Q: How can a small protein cover a site that combines a strand's polar backbone, hydrophobic side chains and scattered charges? The target is phosphoglycerate mutase from Clupeocephala, and the design is a 78-residue minibinder.

Target sequence: MTAVHRLVIVRHGESAWNQENRFCGWFDADLSEKGVEEAKRGAQAIKEAGLKFDVCYTSVLKRAIQTLWTIMEITDQMWLPVIRTWRLNERHYGGLTGLNKAETAEKHGEEQVKIWRRSFDIPPPPMDKDHPYHKIISESRRYKDLKPGELPTCESLKDTIARALPFWNEVIAPQIKAGKNVIIAAHGNSLQGHGGCGCPGKSQEVSQPWRLHEEAENDFSSPNSSRFSSYFIPDWGNG

Starting binder: MSKKKKLRLKKGNLEIEVPVKNPQKVIFEILDTEDPNAPVKIEISEDGSVILNPISKGQLDELGEIIFEMIYFLDSLN

Predicted structure:
């Protein structure tokens, strides 16, 4: 009999800075009241599915930690081990940290903002030492043990993935291979606001790091009737 | 008349379709199997509900890159 192990990834609820459409990054913003309710809905769905875990992973940012705590409390699993790591932090937005969309466009121009928001491998400008949030972020005790070069002043999406992957490879994946059920409270969606009524943004002009190979290097597509409808995203460039 | 776009992500033997809006919650079921032809199914809820997806243990290395691409990159699409 094939054993089934579960990996659950939950994105944190809305933060106060998400609500204000501000780049959050490594700033340790609180969940908004709406964000708390989103975390409770996610927790209720996990409870109703009867999901049990062996270990929890999250970032060192409290909006993700608080989301995980809400899930653990509602599912009556608060005794589980929780491992926190900077490697799961949200993307570091560098000098954009704290700016909202209008302030960013005013300071840097709309074209440049599109490049930073949408490019895979182009980072925002670095956070300078006199940036309003530099001290509270970069000198935080939670990062005291990072090696030289590990504490970023900005990150592209490529950089973010690159610092997250060692934790997956060295910690999370081995736990799953050992038969553990895993939950990760993660980051993402920091500037999309709440989902409005049903009109997603267009994605066709977004720079992407790799092309989806829909005709596939493997042939896993067939026997299961639960496939969902899709629209093809145009070629994103580099192979 | 909404057209819902989805992004198809693939790395190695893994393939997923995600809505353009980053989901609140993604669930993967990991199968303890060595069968290279075992079906891979990933289910992602548009409203953040529970999603069940069978993944073989042999695909775990590729899964990490897809997961972080999904988490961090889809965030940037809007």
């Amino acid at each position: 009999m094939t054993a089934v192990h579960r990996l659950v990834i939950v994105r944190h609820g809305e933060s106060a800075w998400n609500q204000e459409n501000r780049f959050c990054g490594w700033f340790d913003a609180d969940l908004s009241e709406k964000g708390v309710e989103e975390a409770k809905r996610g927790a209720q769905a996990i409870k109703e599915a009867g999901l049990k875990f062996d270990v929890c992973y999250t970032s060192v940012l409290k909006r993700a930690i608080q989301t995980l705590w809400t899930i653990m409390e509602i599912t009556d699993q608060m005794w589980l081990p929780v491992i926190r790591t900077w490697r799961l932090n949200e993307r570091h937005y560098g000098g954009l940290t704290g700016l909202n969309k209008a302030e960013t466009a005013e300071k840097h121009g709309e074209e440049q903002v599109k490049i930073w928001r949408r490019s895979f491998d182009i980072p925002p400008p670095p956070m300078d030492k006199d940036h309003p949030y530099h001290k509270i972020i970069s000198e935080s005790r939670r990062y005291k043990d990072l090696k030289p070069g590990e504490l970023p002043t900005c990150e592209s999406l490529k950089d973010t993935i690159a610092r997250a992957l060692p934790f997956w490879n060295e910690v999370i994946a081995p736990q799953i291979k050992a038969g553990k059920n895993v939950i990760i409270a993660a980051h993402g969606n920091s500037l999309q606001g709440h989902g409005g009524c049903g009109c997603p943004g267009k994605s066709q002009e977004v720079s992407q790091p790799w092309r989806l190979h829909e005709e596939a290097e493997n042939d896993f597509s067939s026997p299961n009737s639960s496939r969902f409808s899709s629209y093809f995203i145009p070629d994103w460039g580099n192979g | 008349m909404s057209k819902k776009k989805k992004l198809r992500l693939k790395k190695g033997n893994l393939e997923i379709e995600v809505p353009v809006k980053n989901p609140q919650k993604v669930i993967f079921e990991i199968l303890d199997t060595e069968d290279p032809n075992a079906p891979v199914k990933i289910e992602i809820s548009e409203d953040g509900s529970v999603i069940l997806n069978p993944i073989s243990k042999g695909q775990l290395d590729e899964l990490g890159e897809i997961i972080f691409e999904m988490i961090y990159f889809l965030d940037s699409l809007n």

A: Polar groups need partners to replace the water they lose, and nonpolar surfaces need a matching shape. The binder's third strand pairs with the target backbone from His5 to Arg11, while its helix lies against target residues including Ile9, Ile161 and Trp168. All structures and binding effects here come from computation, not measurement.

Q: What does K25I do to the starting binder?

A: Predicted binding is improved. In the binder's third strand, Lys25 rests against target Val10 and Ile46. Isoleucine keeps both contacts and also reaches target Gly42. A branched hydrocarbon probably suits this nonpolar patch better than a flexible chain ending in a charge. This design becomes the current lead.

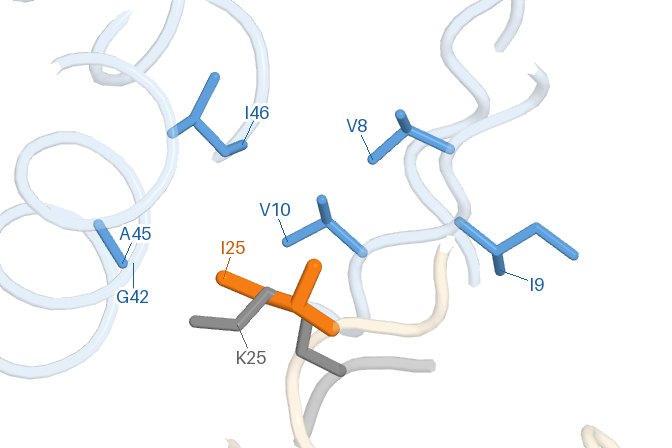
K25I near target Val10, Gly42 and Ile46, with the old side chain gray, the new one orange and target residues blue. Dashes in these pictures mark polar contacts in a single prediction; a bond that most other predictions lack is treated as absent in the text.

Q: How does E69G compare with that lead?

A: Predicted binding is essentially unchanged, so the mutation is not kept. Glu69 in the binder's helix lies against target Ile161, Trp210 and Phe228, whereas glycine only grazes Ile161. The binder shifts, and its Ile27 meets target Arg6. Either the glutamate's contacts contribute little or the rearrangement makes up for them.

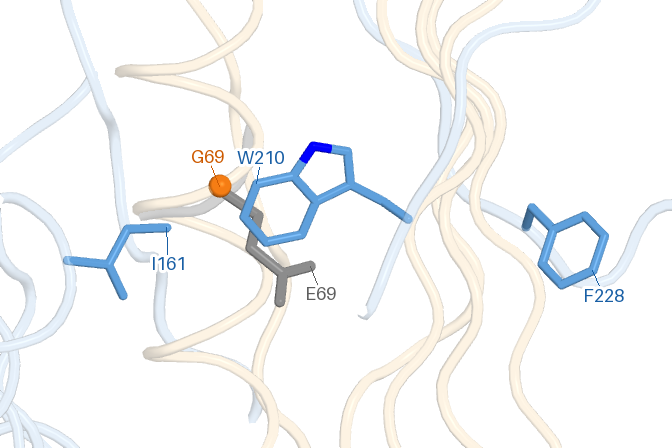
E69G with target Ile161, Trp210 and Phe228.

Q: What about K3Q and E29D together?

A: The predicted effect is neutral, and neither is carried forward. The binder's loop residue Lys3 touches target Trp236, while glutamine finds no lasting partner. In the binder's third strand, Asp29 preserves the salt bridge that Glu29 makes to target Arg6 and touches target Val4 in a shifted pose. Keeping the negative charge may be enough, though neither mutation is tested alone.

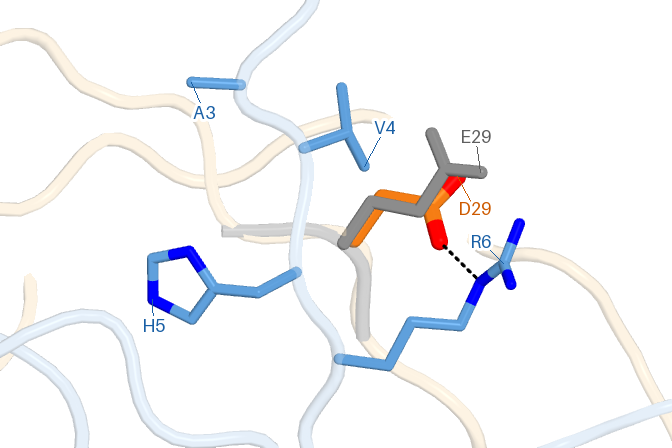
E29D with target Val4 and Arg6.

Q: What happens with I44E?

A: The predicted effect is positive, and Glu44 joins the current lead. Neither side chain at this position in the binder's fourth strand makes steady contact with the target. The pose moves and binder Ile27 comes against target Arg6, but that contact also appears with E69G, without benefit. The contacts do not explain this gain.

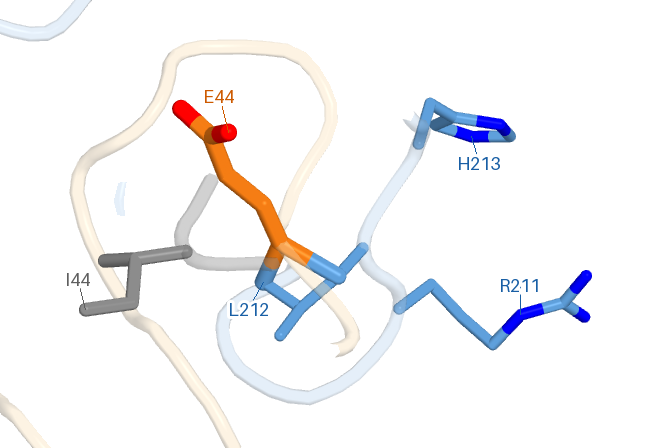
I44E with target Arg211, Leu212 and His213.

Q: And reversing a charge with E65K?

A: That reduces predicted binding, so Glu65 stays. This binder helix residue forms a salt bridge with target Arg227, while lysine lies against target Leu165 instead. Losing the charge pair is a plausible cause. The binder also moves, however, and among other changes its Gln24 loses a hydrogen bond to the backbone of target Glu38.

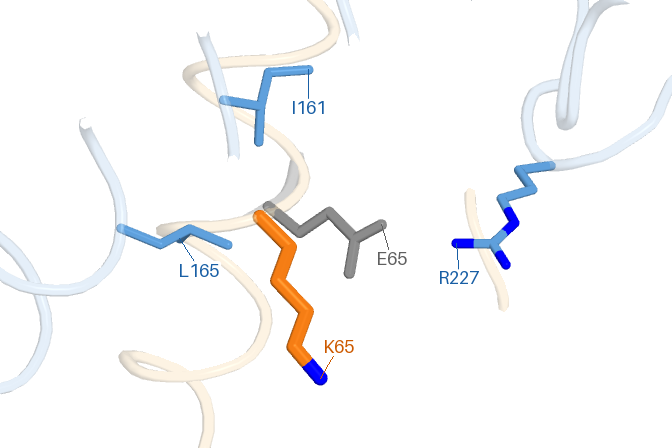
E65K with target Leu165 and Arg227.

Q: How does D75I fare?

A: Its predicted effect is negative, and it is dropped. Asp75 in the binder's helix sits against target Gly188 and Asn189 and hydrogen-bonds to the backbone of target Asn189 and Ser190. In a shifted pose, isoleucine still covers that loop and adds target Arg11, but its side chain cannot form hydrogen bonds. This exposed backbone seems to prefer a polar partner.

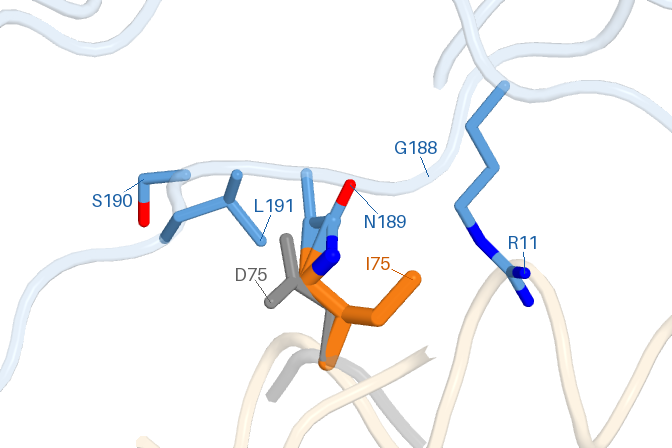
D75I with target Arg11, Gly188, Asn189 and Ser190.

Q: What does I25R do?

A: Predicted binding is sharply reduced, so the current lead keeps Ile25. Arginine still touches target Val10 and Ile46, but the pose changes and the contact with target Gly42 disappears. Like the original lysine, it brings a long, charged side chain to a nonpolar patch, where it probably fits poorly and is costly to separate from water.

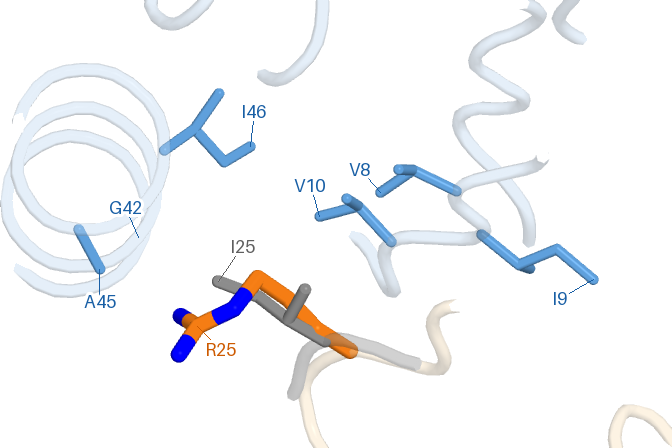
I25R with target Val10, Gly42 and Ile46.

Q: What comes of P54V?

A: This step improves predicted binding and gives a new current lead. Pro54, in the binder's fifth strand, has no stable target contact, and valine only brushes target Arg227. The binder repositions, and its Ile27 leaves target Arg6. These contacts explain little. Valine favors strands and restores the backbone NH that proline lacks, so the benefit may lie in the binder's own fold.

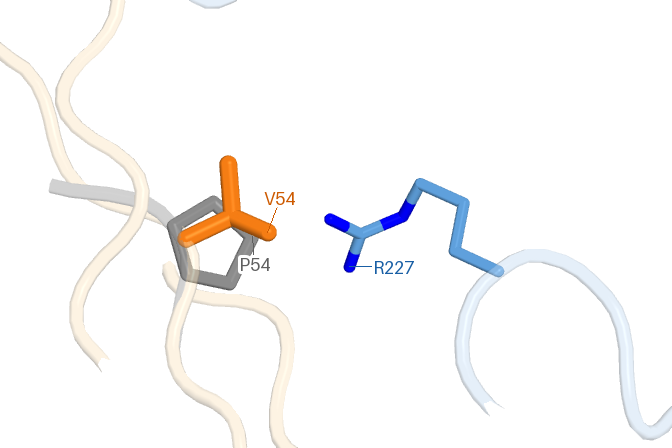
P54V with target Arg227.

Q: And F68S?

A: Predicted binding is reduced, and Phe68 is retained. From the binder's helix, its ring nestles among target Leu88, Ile161, Ala164, Leu165 and Trp168. Serine reaches only Ile161, and as the pose changes, binder Phe73 loses target Leu157. A small polar side chain presumably leaves this hydrophobic pocket underfilled.

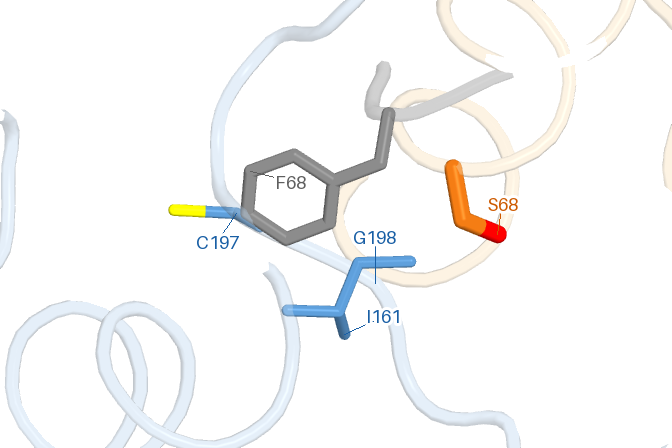
F68S with target Ile161, Cys197 and Gly198, with the old binder laid onto the new pose.

Q: What is the effect of K6R?

A: Predicted binding stays about the same, so the current lead stands. Lys6, in the binder's first strand, skims target His213, Glu214 and Glu215. Arginine makes a backbone-to-backbone hydrogen bond with that histidine. The bond does not involve the new side chain and brings no evident advantage.

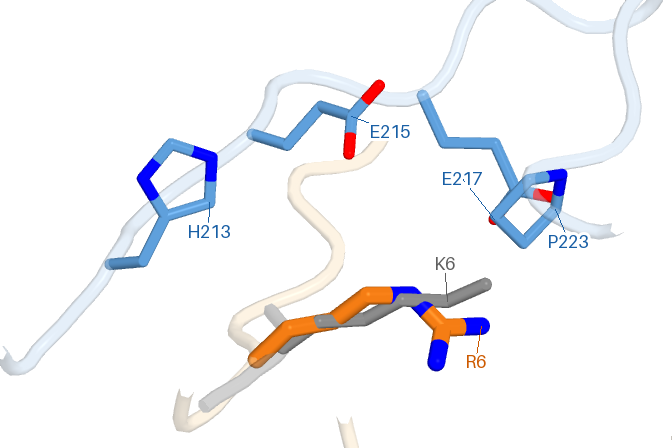
K6R with target His213 and Glu215.

Q: How about E43L?

A: The predicted effect is negative, and the mutation is discarded. Glu43, in the binder's fourth strand, hydrogen-bonds to target Ser226 and to the backbone of target Phe228, and also rests against that phenylalanine. Leucine holds none of these contacts, and the binder shifts. The carboxylate likely anchors this spot in a way that a hydrocarbon cannot, even beside an aromatic residue.

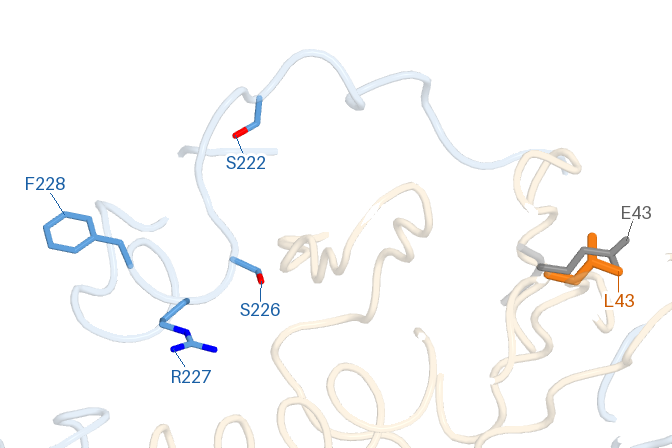
E43L with target Ser226 and Phe228.

Q: What does K57Y give?

A: It reduces predicted binding, so Lys57 remains in the binder's helix. Both side chains lie against target Lys177, and tyrosine adds a hydrogen bond to target His5. The contacts do not account for the decline, which shows that an extra hydrogen bond need not make a better design.

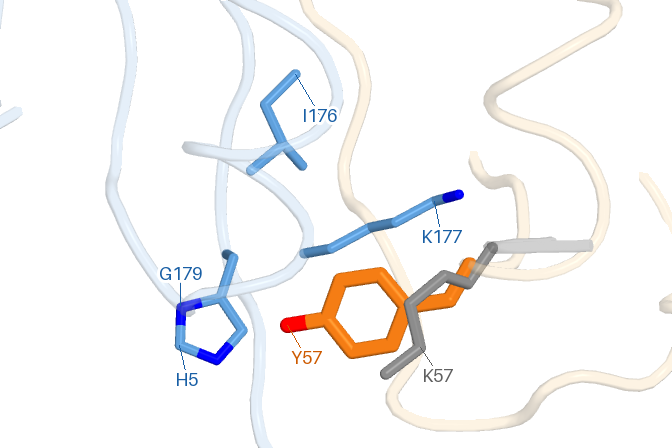
K57Y with target His5 and Lys177.

Q: What if I25K restores the starting residue there?

A: The predicted effect is strongly negative, and Ile25 stays. In the current lead it touches target Val10 and Gly42, while lysine keeps only Val10. The pose shifts, and binder Pro23 and Gln24 lose their hydrogen bonds to target Arg11 and Glu38, respectively, although binder Leu77 gains target Arg118. Both lysine and arginine miss target Gly42, which supports the idea that a compact nonpolar side chain seats this strand better.

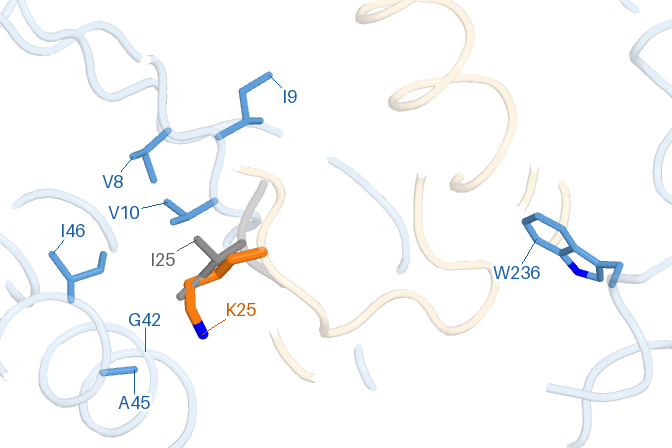
I25K with target Val10, Gly42 and Ile46.

Q: How does I67L turn out?

A: Predicted binding is reduced, so the binder's helix keeps Ile67. Either isomer contacts target Ile9 and Trp168. Elsewhere, binder Phe28 gains target Ile9 and binder Leu60 settles against target Trp168, while binder Pro23 loses its backbone hydrogen bond to target Arg11. Side-chain branching may matter here, but these mixed changes give no clear cause.

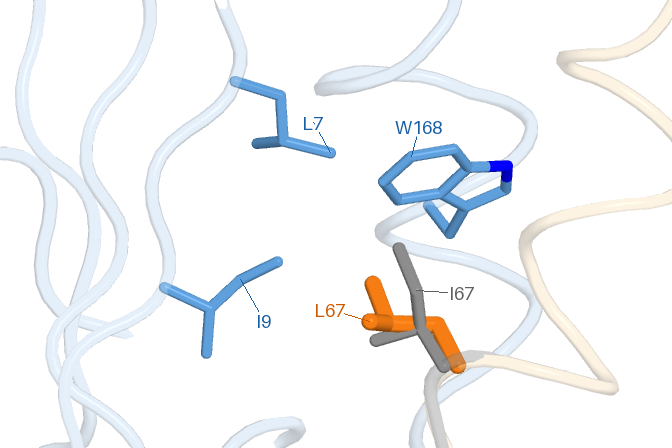
I67L with target Leu7, Ile9 and Trp168.

Q: And K5N?

A: Predicted binding is effectively unchanged, and the mutation is left behind. Lys5, in a binder loop, has only glancing contact with target Pro200 and Glu214, and asparagine has no consistent partner. Such marginal contacts appear dispensable.

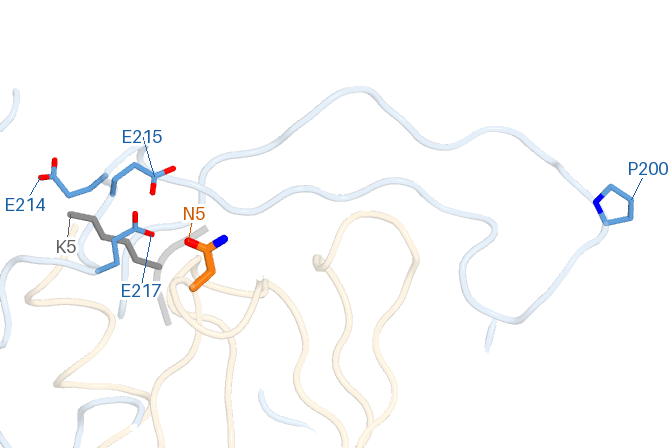
K5N with target Pro200 and Glu214.

Q: What happens when R8K and N53Y come in the same step?

A: Together they improve predicted binding, and both enter the current lead. Arg8, in the binder's first strand, leans on target His213, a contact that lysine gives up. In the binder's fifth strand, neither Asn53 nor Tyr53 steadily engages the target. The pose shifts, but the contacts offer no explanation, and neither mutation can be credited separately.

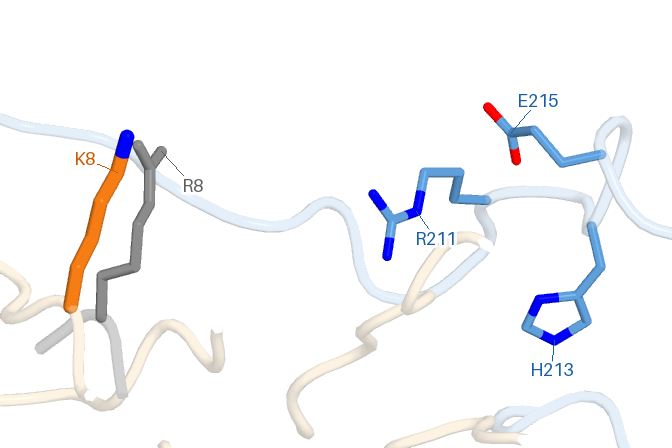
R8K with target Arg211, His213 and Glu215.

Q: Which design is best overall?

A: It is the one carrying K25I, I44E, P54V, R8K and N53Y. Its predicted binding is greatly improved over the start, and its interface is modelled with confidence.

Final binder: MSKKKKLKLKKGNLEIEVPVKNPQIVIFEILDTEDPNAPVKIEESEDGSVILYVISKGQLDELGEIIFEMIYFLDSLN

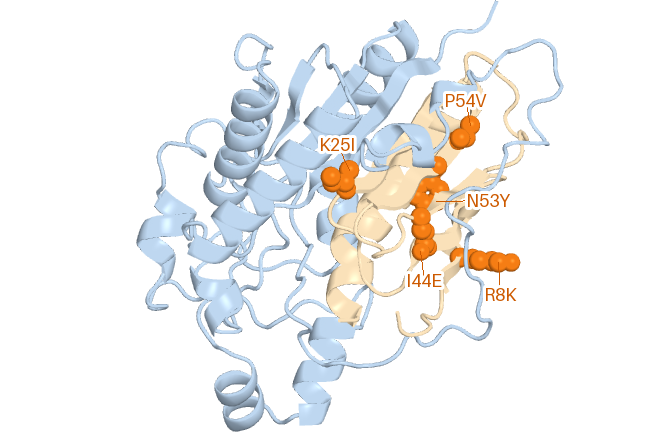
The final complex, with the target pale blue, the binder pale orange and the side chains that differ from the start as orange spheres.

Q: So what does this target want from a binder?

A: The predictions favor a binder strand whose Gln24, Val26, Phe28 and Ile30 pair with the target backbone. Binder position 25 does best with branched, nonpolar isoleucine against target Val10 and Gly42, and much worse with lysine or arginine. At binder position 29, either acidic side chain can pair with target Arg6.

On the binder's helix, they favor a large hydrophobic residue, Phe68, in the pocket around target Leu165, and Ile67 over leucine beside target Ile9 and Trp168. They also favor keeping the binder's acidic residues: Glu43 by target Phe228, Asp75 by target Asn189, and Glu65, although its salt bridge to target Arg227 is not a steady feature of the final model. Shrinking Phe68 to serine, making Glu43 or Asp75 hydrophobic, and reversing the charge of Glu65 are all best avoided.

Positions with little direct contact count too. The predictions favor binder Glu44, Val54 and the pair of Lys8 and Tyr53, possibly because they affect how the binder's sheet holds the interface in place.